# Antibody Fv mutations against a Streptococcus conserved domain protein

The target was a Streptococcus protein annotated as a conserved domain protein, and the sequence used may be just one domain of it. The site was a largely helical surface bordered by loops.

Target sequence: MDAIRIYARSQVQPVLEKYIYQAYENDLKAIKVTVFYPVDDQEAKRIIELCRDIPAVLDAKWLFGTVIFKVYLKH

Starting Fv: VH: EVQLLESGGDLIQPGGSLRLSCAASGVTISDYPMSWVRQAPGKGLEWVSIIYPDESTDYADSVKGRFTISRDNSKNTLYLQMHSLRAEDTAVYYCARQFWAYFMNVWGKGTTVTVSS VL: DIVMTQSPSFLSASVGDRVTITCRASQGIKRRLAWYQQKPGKAPKLLIQAAKLLQSGVPSRFSGSGSGTEFTLTISSLQPEDFATYYCQQLGSPPFTFGQGTKVEIK

Predicted structure:
Amino acid sequence: MDAIRIYARSQVQPVLEKYIYQAYENDLKAIKVTVFYPVDDQEAKRIIELCRDIPAVLDAKWLFGTVIFKVYLKH
Amino acid sequence: EVQLLESGGDLIQPGGSLRLSCAASGVTISDYPMSWVRQAPGKGLEWVSIIYPDESTDYADSVKGRFTISRDNSKNTLYLQMHSLRAEDTAVYYCARQFWAYFMNVWGKGTTVTVSS
Amino acid sequence: DIVMTQSPSFLSASVGDRVTITCRASQGIKRRLAWYQQKPGKAPKLLIQAAKLLQSGVPSRFSGSGSGTEFTLTISSLQPEDFATYYCQQLGSPPFTFGQGTKVEIK
């Protein structure tokens, strides 16, 4: 079970892109993304949209009320 | 929107030198690997060189020791310094943004280098 | 160096045909392969990222498959605007070599 840890809002996109493609090339079905900063509804929506815009991503879901997102990958 | 524009291509004699430039906008070129790719008239694509965000570099064997890739971050510009040019270096030269180990998604229009004896 | 063998080198097909182009890598490269389209006088255009992922703005009739050493670009129903040369590129390790290209002519 692979997990990505992100510590700043500015790092979300570059970290997501790098590790999602690494997970994709290794045939992983999903990954867990944990951010280490406060997440309100607006930030959660931003992260979900960033994930969904990445071609290797099938879908992304926020574990509501947490700092955890589950990102499902294409095969 | 990312845009790349090459310049500096010219007609030059064998043994000569040229420096190609690639002006970038819409991206900070130090954030991603940047590559040069060339295409001789009527031929296929040939990867030439790459520079990474940490400034490490790599080259095709056909150009090692003669070509140097570099960038100027303050001008957001990529360079290819070419020395000891040969007829087989005649090509259209493209710069491209490389997305790590997966693809090149933004290409310039190309600049033409002709090495004529 | 990883050698990319692309086949066929030339292909003539009719509008509506299913077209398949293959690339074989001399070493395993996982999914570190891209497909490009190039029309005369133009820069290459990315079609397929990372073996299988369709680039934004590219018609869904284009698809990629494969992993490791064998890769395929498929055009499900060839259109007149698909007349072009197609290249694969391995990005597993430098030098990041291209296949020799496949010129597709519409008959």

Along the site's helical face lay Gln11, Pro14, Glu17, Lys18, Tyr21, Gln22, Tyr24 and Glu25, while loops supplied Pro55, Ala56 and Lys74. Target residues carry no prefix; binder residues carry H: (heavy) or L: (light) and are numbered sequentially along each chain. All structures and outcomes here were computed, and none was measured. Each design was made from, and compared with, the best one so far, called the baseline.

## Design 1: L:R32Y

L:R32Y likely made the Fv a much looser binder than the baseline. L:Arg32, in CDR-L1, had formed a salt bridge with Glu25. With tyrosine, the Fv could not be placed reliably on the target, which suggested that the charge pair helped anchor it.

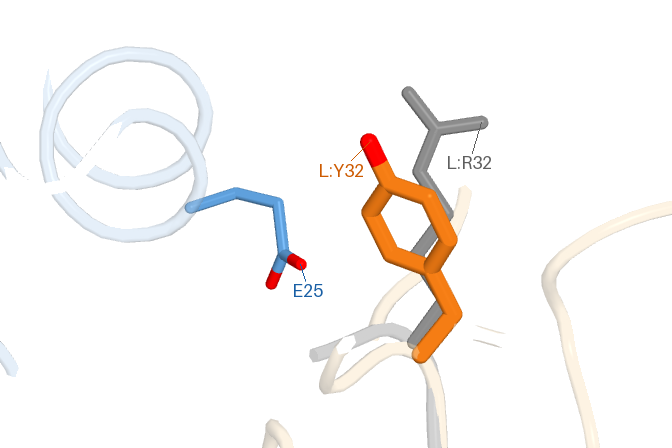
L:R32Y beside Glu25, with the old side chain in gray, the new one in orange and target residues in blue. Here and below, any dashes link polar atoms that lie close in one sampled model; a bond that most other predictions lack is treated as absent in the text.

## Design 2: H:Y102M

For H:Y102M, predicted binding deteriorated. H:Tyr102, in CDR-H3, had rested against Tyr21 and Glu25 and hydrogen-bonded to the latter. Methionine has neither the ring nor the hydroxyl, and either loss might explain why the binding geometry became uncertain.

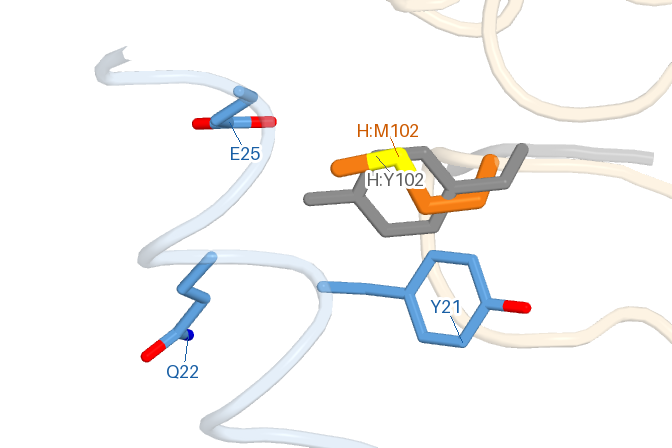
H:Y102M with Tyr21, Gln22 and Glu25.

## Design 3: H:Y32F

With H:Y32F, the modelled complex seemed about as tightly bound as the baseline. H:Tyr32, in CDR-H1, had hydrogen-bonded to Glu17, whereas phenylalanine made no consistent contact with the target. That bond apparently contributed little, and tyrosine stayed.

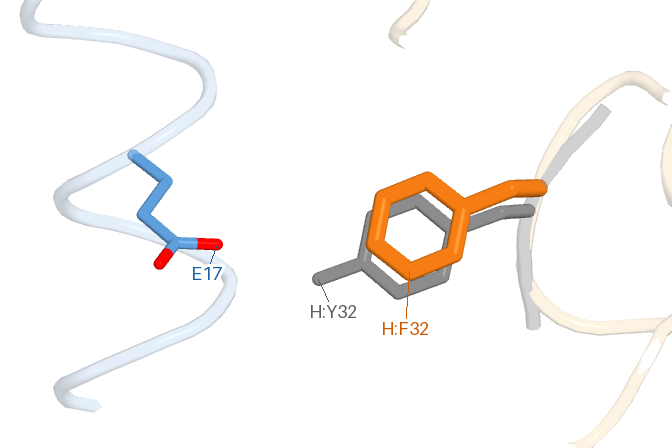
H:Y32F near Glu17.

## Design 4: H:F99E + H:F103Y

The H:F99E + H:F103Y variant was a much weaker binder in the model. Both CDR-H3 phenylalanines had lain against Tyr21, with H:Phe99 also reaching Glu17. No dependable binding mode remained. A carboxylate near Glu17 could have been repelled, but the added hydroxyl at H:103 might also have interfered.

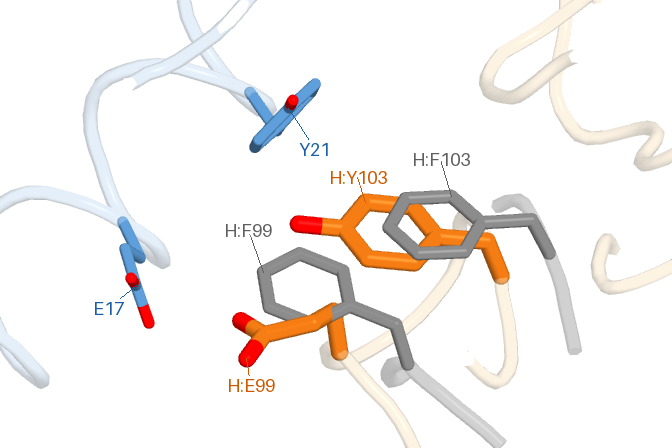
H:F99E + H:F103Y with Glu17 and Tyr21.

## Design 5: H:F103L + L:R32M

H:F103L + L:R32M likely loosened binding considerably. The pair removed the ring that H:Phe103 had set against Tyr21 and the charge that L:Arg32 had offered Glu25, and the Fv's placement became unclear. This fitted a need for positive charge at L:32, although the mutations could not be judged separately.

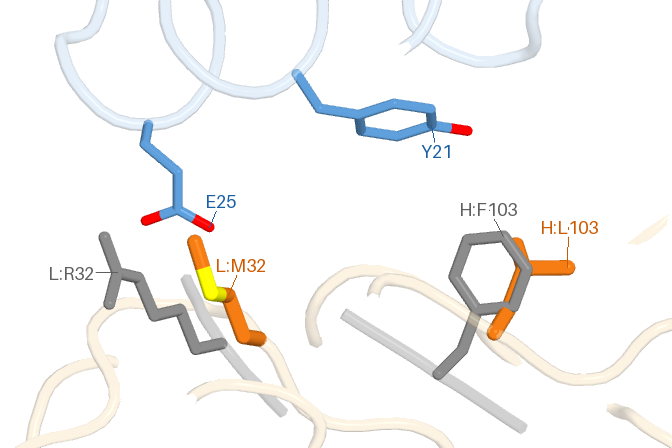
L:R32M + H:F103L with Tyr21 and Glu25.

## Design 6: H:Y32V

Under H:Y32V, predicted binding persisted essentially unchanged. Valine gave up the hydrogen bond to Glu17 and found no lasting partner. Elsewhere, H:Trp100 met Lys18, H:Tyr102 hydrogen-bonded to the Gln22 backbone and L:Arg32 settled against Glu25, perhaps compensating. The starting Fv remained the baseline.

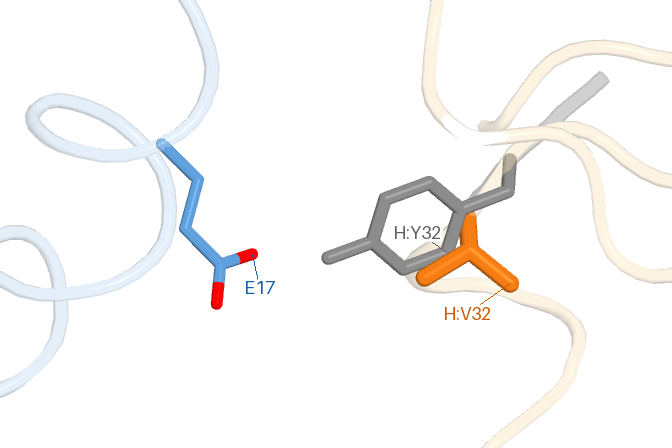
H:Y32V near Glu17.

## Design 7: H:F99L

With H:F99L, the computed complex seemed more tightly bound. Leucine kept the contact with Glu17 but lost that with Tyr21. H:Asp31 gained a hydrogen bond to Gln11 and joined H:Tyr32 against Pro14, while L:Arg31 let go of Tyr24 and Glu25. The smaller side chain may have let CDR-H1 sit closer to the helix. This design became the baseline.

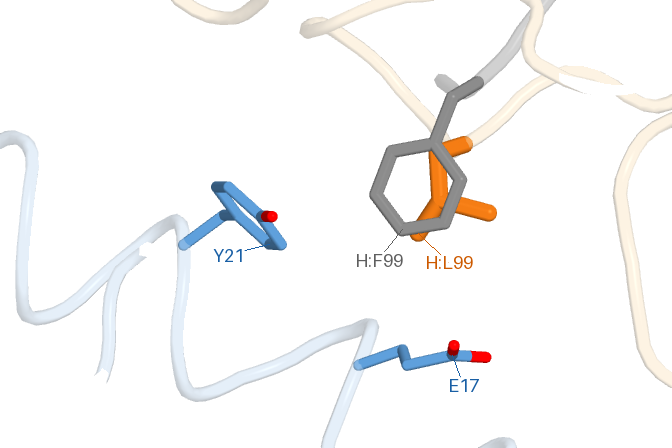
H:F99L with Glu17 and Tyr21.

## Design 8: H:Y32G + L:R31K + L:L54S

Modelled with the target, H:Y32G + L:R31K + L:L54S appeared a far weaker binder. Glycine lost the tyrosine's contacts with Pro14 and Glu17, and neighbouring H:Asp31 lost Gln11 and Pro14. L:Lys31 kept the salt bridge to Asp27 and added contacts with Tyr24 and Glu25, while L:54 only grazed Pro55 before and after. A more flexible, disengaged CDR-H1 was a plausible but unisolated cause.

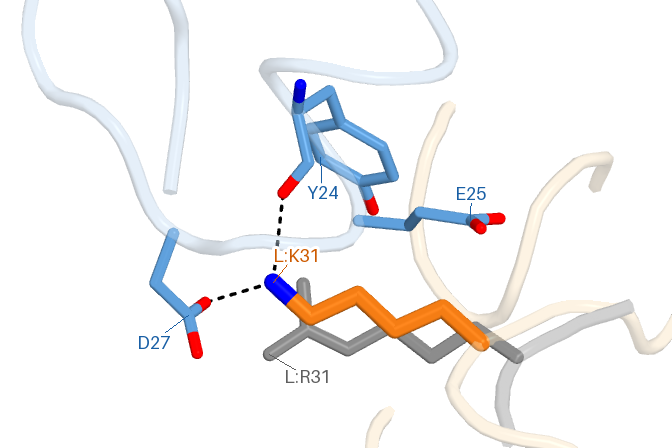
L:R31K with Tyr24, Glu25 and Asp27.

## Design 9: H:D31E

H:D31E likely made the Fv a looser binder than the baseline. Like aspartate, glutamate hydrogen-bonded to Gln11 and touched Pro14, and the light chain even gained contacts with Tyr21 and Tyr24. The contacts did not explain the decline.

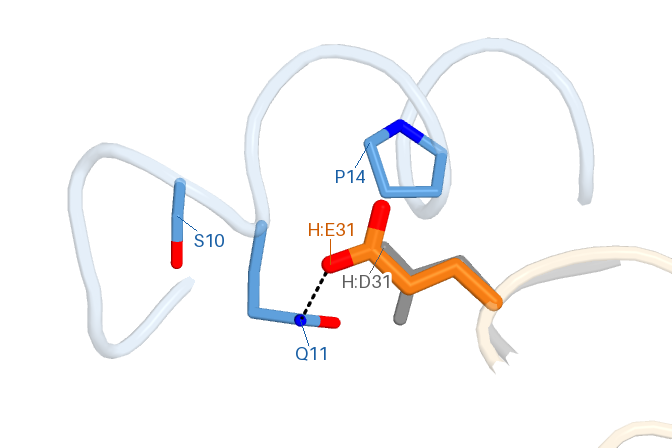
H:D31E with Ser10, Gln11 and Pro14.

## Design 10: H:L99I + L:R32D

For H:L99I + L:R32D, predicted binding deteriorated sharply. H:Leu99 had touched Glu17 and L:Arg32 had paired with Glu25, but the variant found no convincing position on the target. Aspartate facing Glu25 would replace attraction with repulsion, making it the likelier cause, though isoleucine was not tested alone.

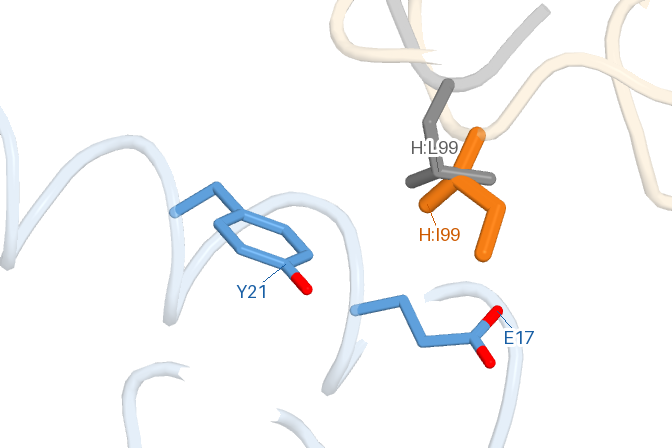
H:L99I with Glu17 and Tyr21.

## Design 11: L:L53Y

With L:L53Y, the modelled complex seemed much more loosely bound. L:Leu53, in CDR-L2, had nestled among Tyr21, Tyr24, Pro55 and Ala56. Tyrosine touched the same residues, so lost contacts were no explanation. Its larger, more polar side chain may have fitted this hydrophobic patch poorly.

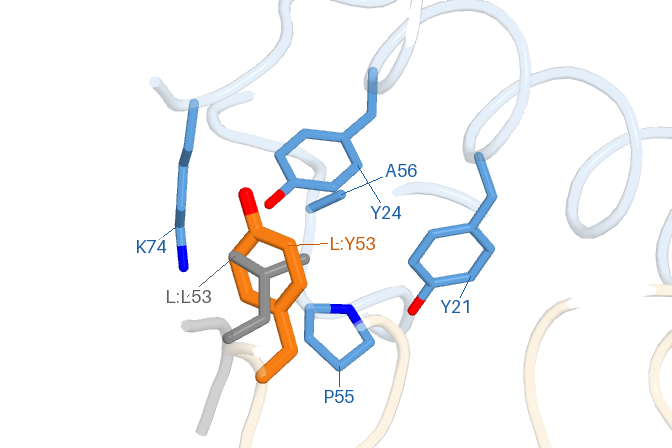
L:L53Y with Tyr21, Tyr24, Pro55, Ala56 and Lys74.

## Design 12: L:Q49L

The L:Q49L variant appeared a stronger binder in the model. Framework residue L:Gln49 had touched Tyr21 and Pro55 and hydrogen-bonded to Tyr21. Leucine gave up the bond but kept both contacts, plausibly suiting these nonpolar rings. L:Arg31 also gained a backbone hydrogen bond with Glu25, and L:Ala50 met Tyr24. The mutation joined H:F99L in the baseline.

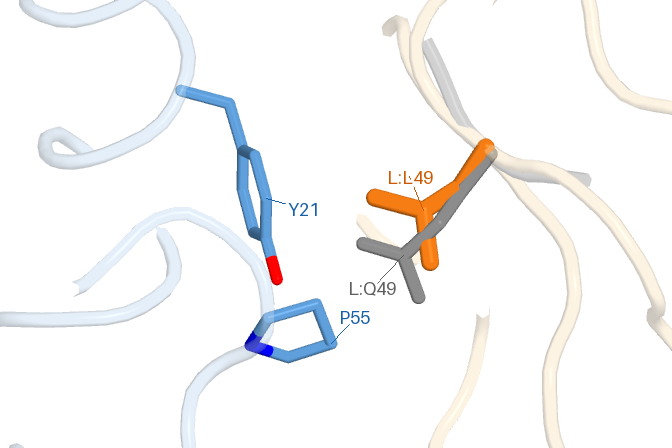
L:Q49L with Tyr21 and Pro55.

## Design 13: H:L99I + L:R32K + L:L49Q

H:L99I + L:R32K + L:L49Q likely tightened binding relative to the baseline. H:Ile99 reached Tyr21 as well as Glu17, L:Lys32 preserved the salt bridge with Glu25, and the restored L:Gln49 recovered its hydrogen bond to Tyr21. L:Arg31 also hydrogen-bonded to the Tyr24 backbone again. No single mutation could be credited, but isoleucine's presence here pointed further to aspartate as the problem in design 10. All three were carried forward.

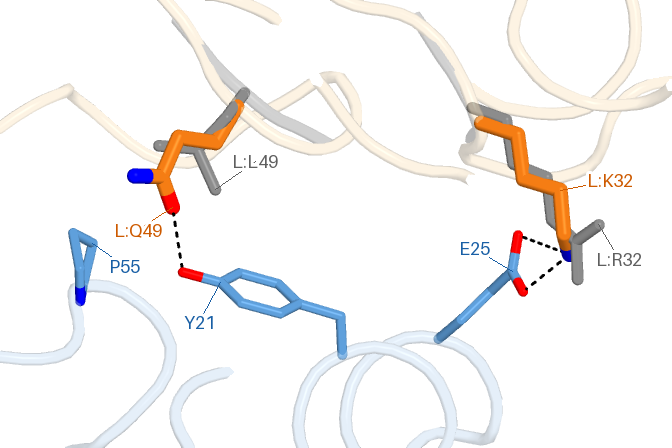
L:L49Q + L:R32K with Tyr21, Glu25 and Pro55.

## Design 14: H:D31E + H:F103Y + L:L53V

Under H:D31E + H:F103Y + L:L53V, predicted binding fell steeply. The original residues had engaged Gln11 and Pro14, Tyr21, and the hydrophobic patch, respectively; the variant had no well-defined bound arrangement. H:D31E had already been unfavorable alone, and valine may have been too short for the patch, but the causes were inseparable.

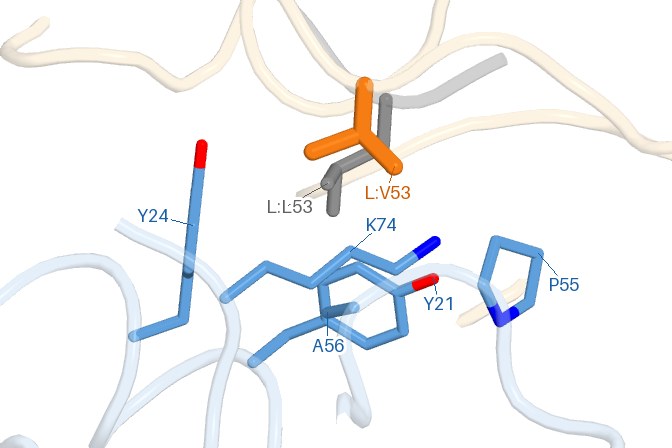
L:L53V with Tyr21, Tyr24, Pro55, Ala56 and Lys74.

## Design 15: L:R31M + L:S56T

With L:R31M + L:S56T, the computed complex seemed more tightly bound. L:Met31 still lay along Tyr24 and Glu25 and kept the backbone hydrogen bond with Glu25, but lost arginine's salt bridge to Asp27 and its bond to the Tyr24 backbone. L:Thr56, like serine, only brushed Asp53 and Pro55. Nonpolar contact may have mattered more than charge at L:31, though neither mutation was isolated. Both entered the baseline.

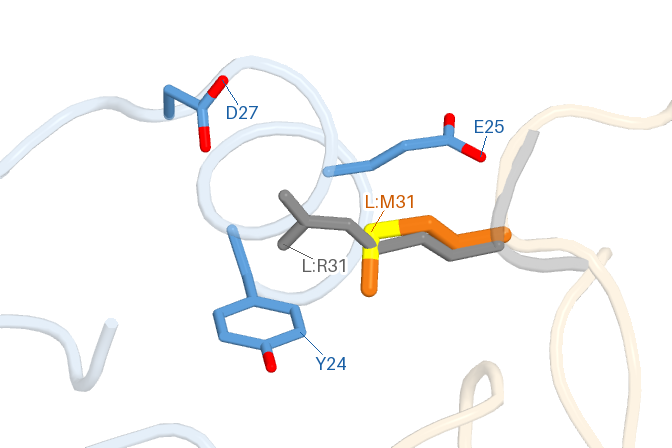
L:R31M with Tyr24, Glu25 and Asp27.

## Design 16: L:L53Q

Modelled with the target, L:L53Q appeared a far weaker binder. Leucine's contacts with Tyr21, Tyr24, Pro55 and Ala56 gave way to an uncertain binding mode. Burying a polar amide in that nonpolar patch was probably costly.

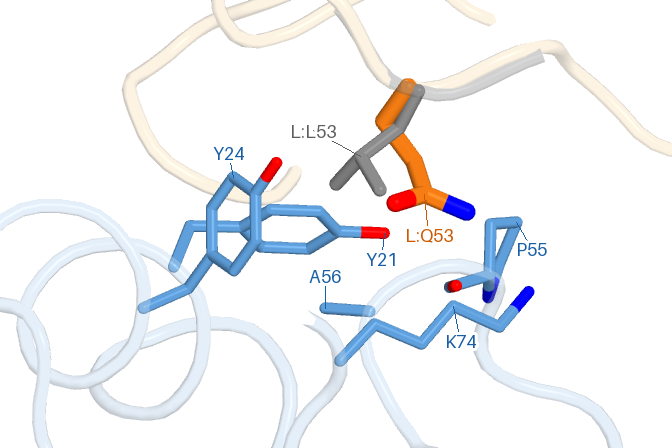
L:L53Q, laid onto the earlier design's pose, with Tyr21, Tyr24, Pro55, Ala56 and Lys74.

## Design 17: H:F103D + L:L53F

H:F103D + L:L53F likely made the Fv a much looser binder. Both original residues had touched Tyr21, and without them no reliable placement emerged. Either a charge beside that ring or a bulkier side chain in the hydrophobic patch could have been responsible.

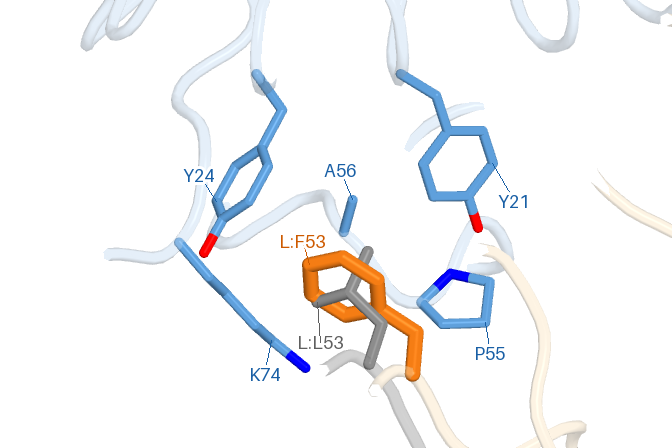
L:L53F with Tyr21, Tyr24, Pro55, Ala56 and Lys74.

## Design 18: H:D31E + H:Y32R + L:K52R

For H:D31E + H:Y32R + L:K52R, predicted binding deteriorated greatly. H:Glu31 stayed against Pro14 but lost the hydrogen bond to Gln11. H:Arg32 traded tyrosine's hydrogen bond and close fit against Pro14 and Glu17 for a salt bridge with Glu17, while L:52 remained at the fringe of Tyr24. H:Tyr102 also lost contact with Gln22. The new charge pair apparently could not offset the other changes.

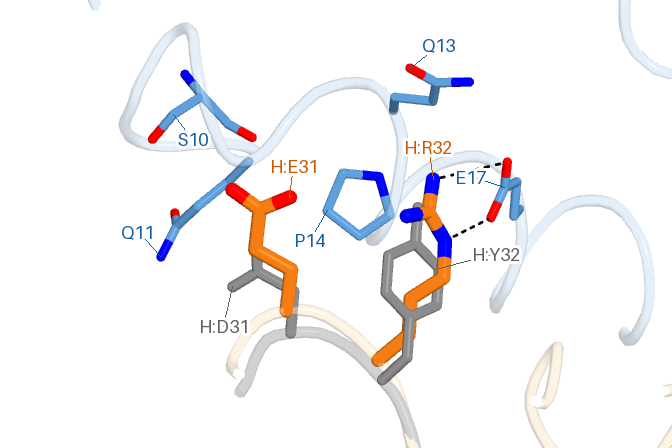
H:Y32R + H:D31E with Ser10, Gln11, Gln13, Pro14 and Glu17.

## The resulting Fv

The best design overall was design 15, which differed from the start by H:F99I + L:R31M + L:R32K + L:S56T. It was predicted to bind far better than the starting Fv, with a confidently modelled interface.

Final Fv: VH: EVQLLESGGDLIQPGGSLRLSCAASGVTISDYPMSWVRQAPGKGLEWVSIIYPDESTDYADSVKGRFTISRDNSKNTLYLQMHSLRAEDTAVYYCARQIWAYFMNVWGKGTTVTVSS VL: DIVMTQSPSFLSASVGDRVTITCRASQGIKMKLAWYQQKPGKAPKLLIQAAKLLQTGVPSRFSGSGSGTEFTLTISSLQPEDFATYYCQQLGSPPFTFGQGTKVEIK

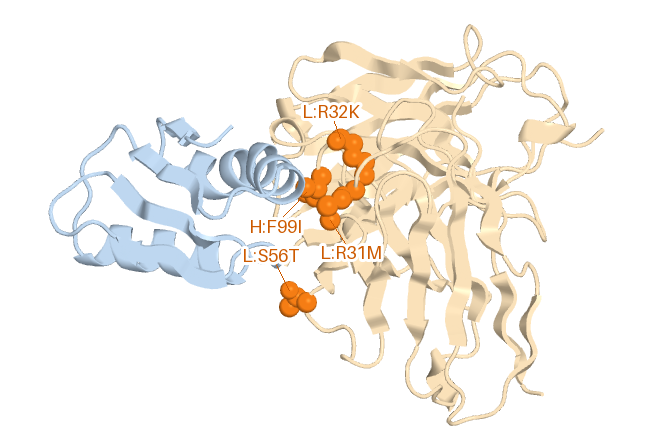
The whole final complex, with the target in pale blue, the binder in pale orange and side chains that differ from the start as orange spheres.

## What the predictions favored

The modelled interface centred on Tyr21 and Glu25. Opposite Glu25, the predictions favored a positive side chain at L:32, either lysine or arginine, and the hydrogen-bonding ring of H:Tyr102. Around Tyr21, they favored leucine at L:53, where it also met Tyr24, Pro55 and Ala56, and an aliphatic leucine or isoleucine at H:99. Phenylalanine at H:103 was the safest choice, although its replacements were only tried in combinations.

Toward the edge, aspartate was preferred to glutamate at H:31, facing Gln11 and Pro14. H:32 tolerated phenylalanine or valine in the starting Fv, but glycine and arginine appeared only in much poorer combinations. Both glutamine and leucine served at L:49, and L:31 needed no charge when methionine lay along Tyr24 and Glu25.

The predictions argued against neutral or acidic residues at L:32, aromatic or polar replacements at L:53, and methionine at H:102. Less directly, they also disfavored acidic residues at H:99 and H:103.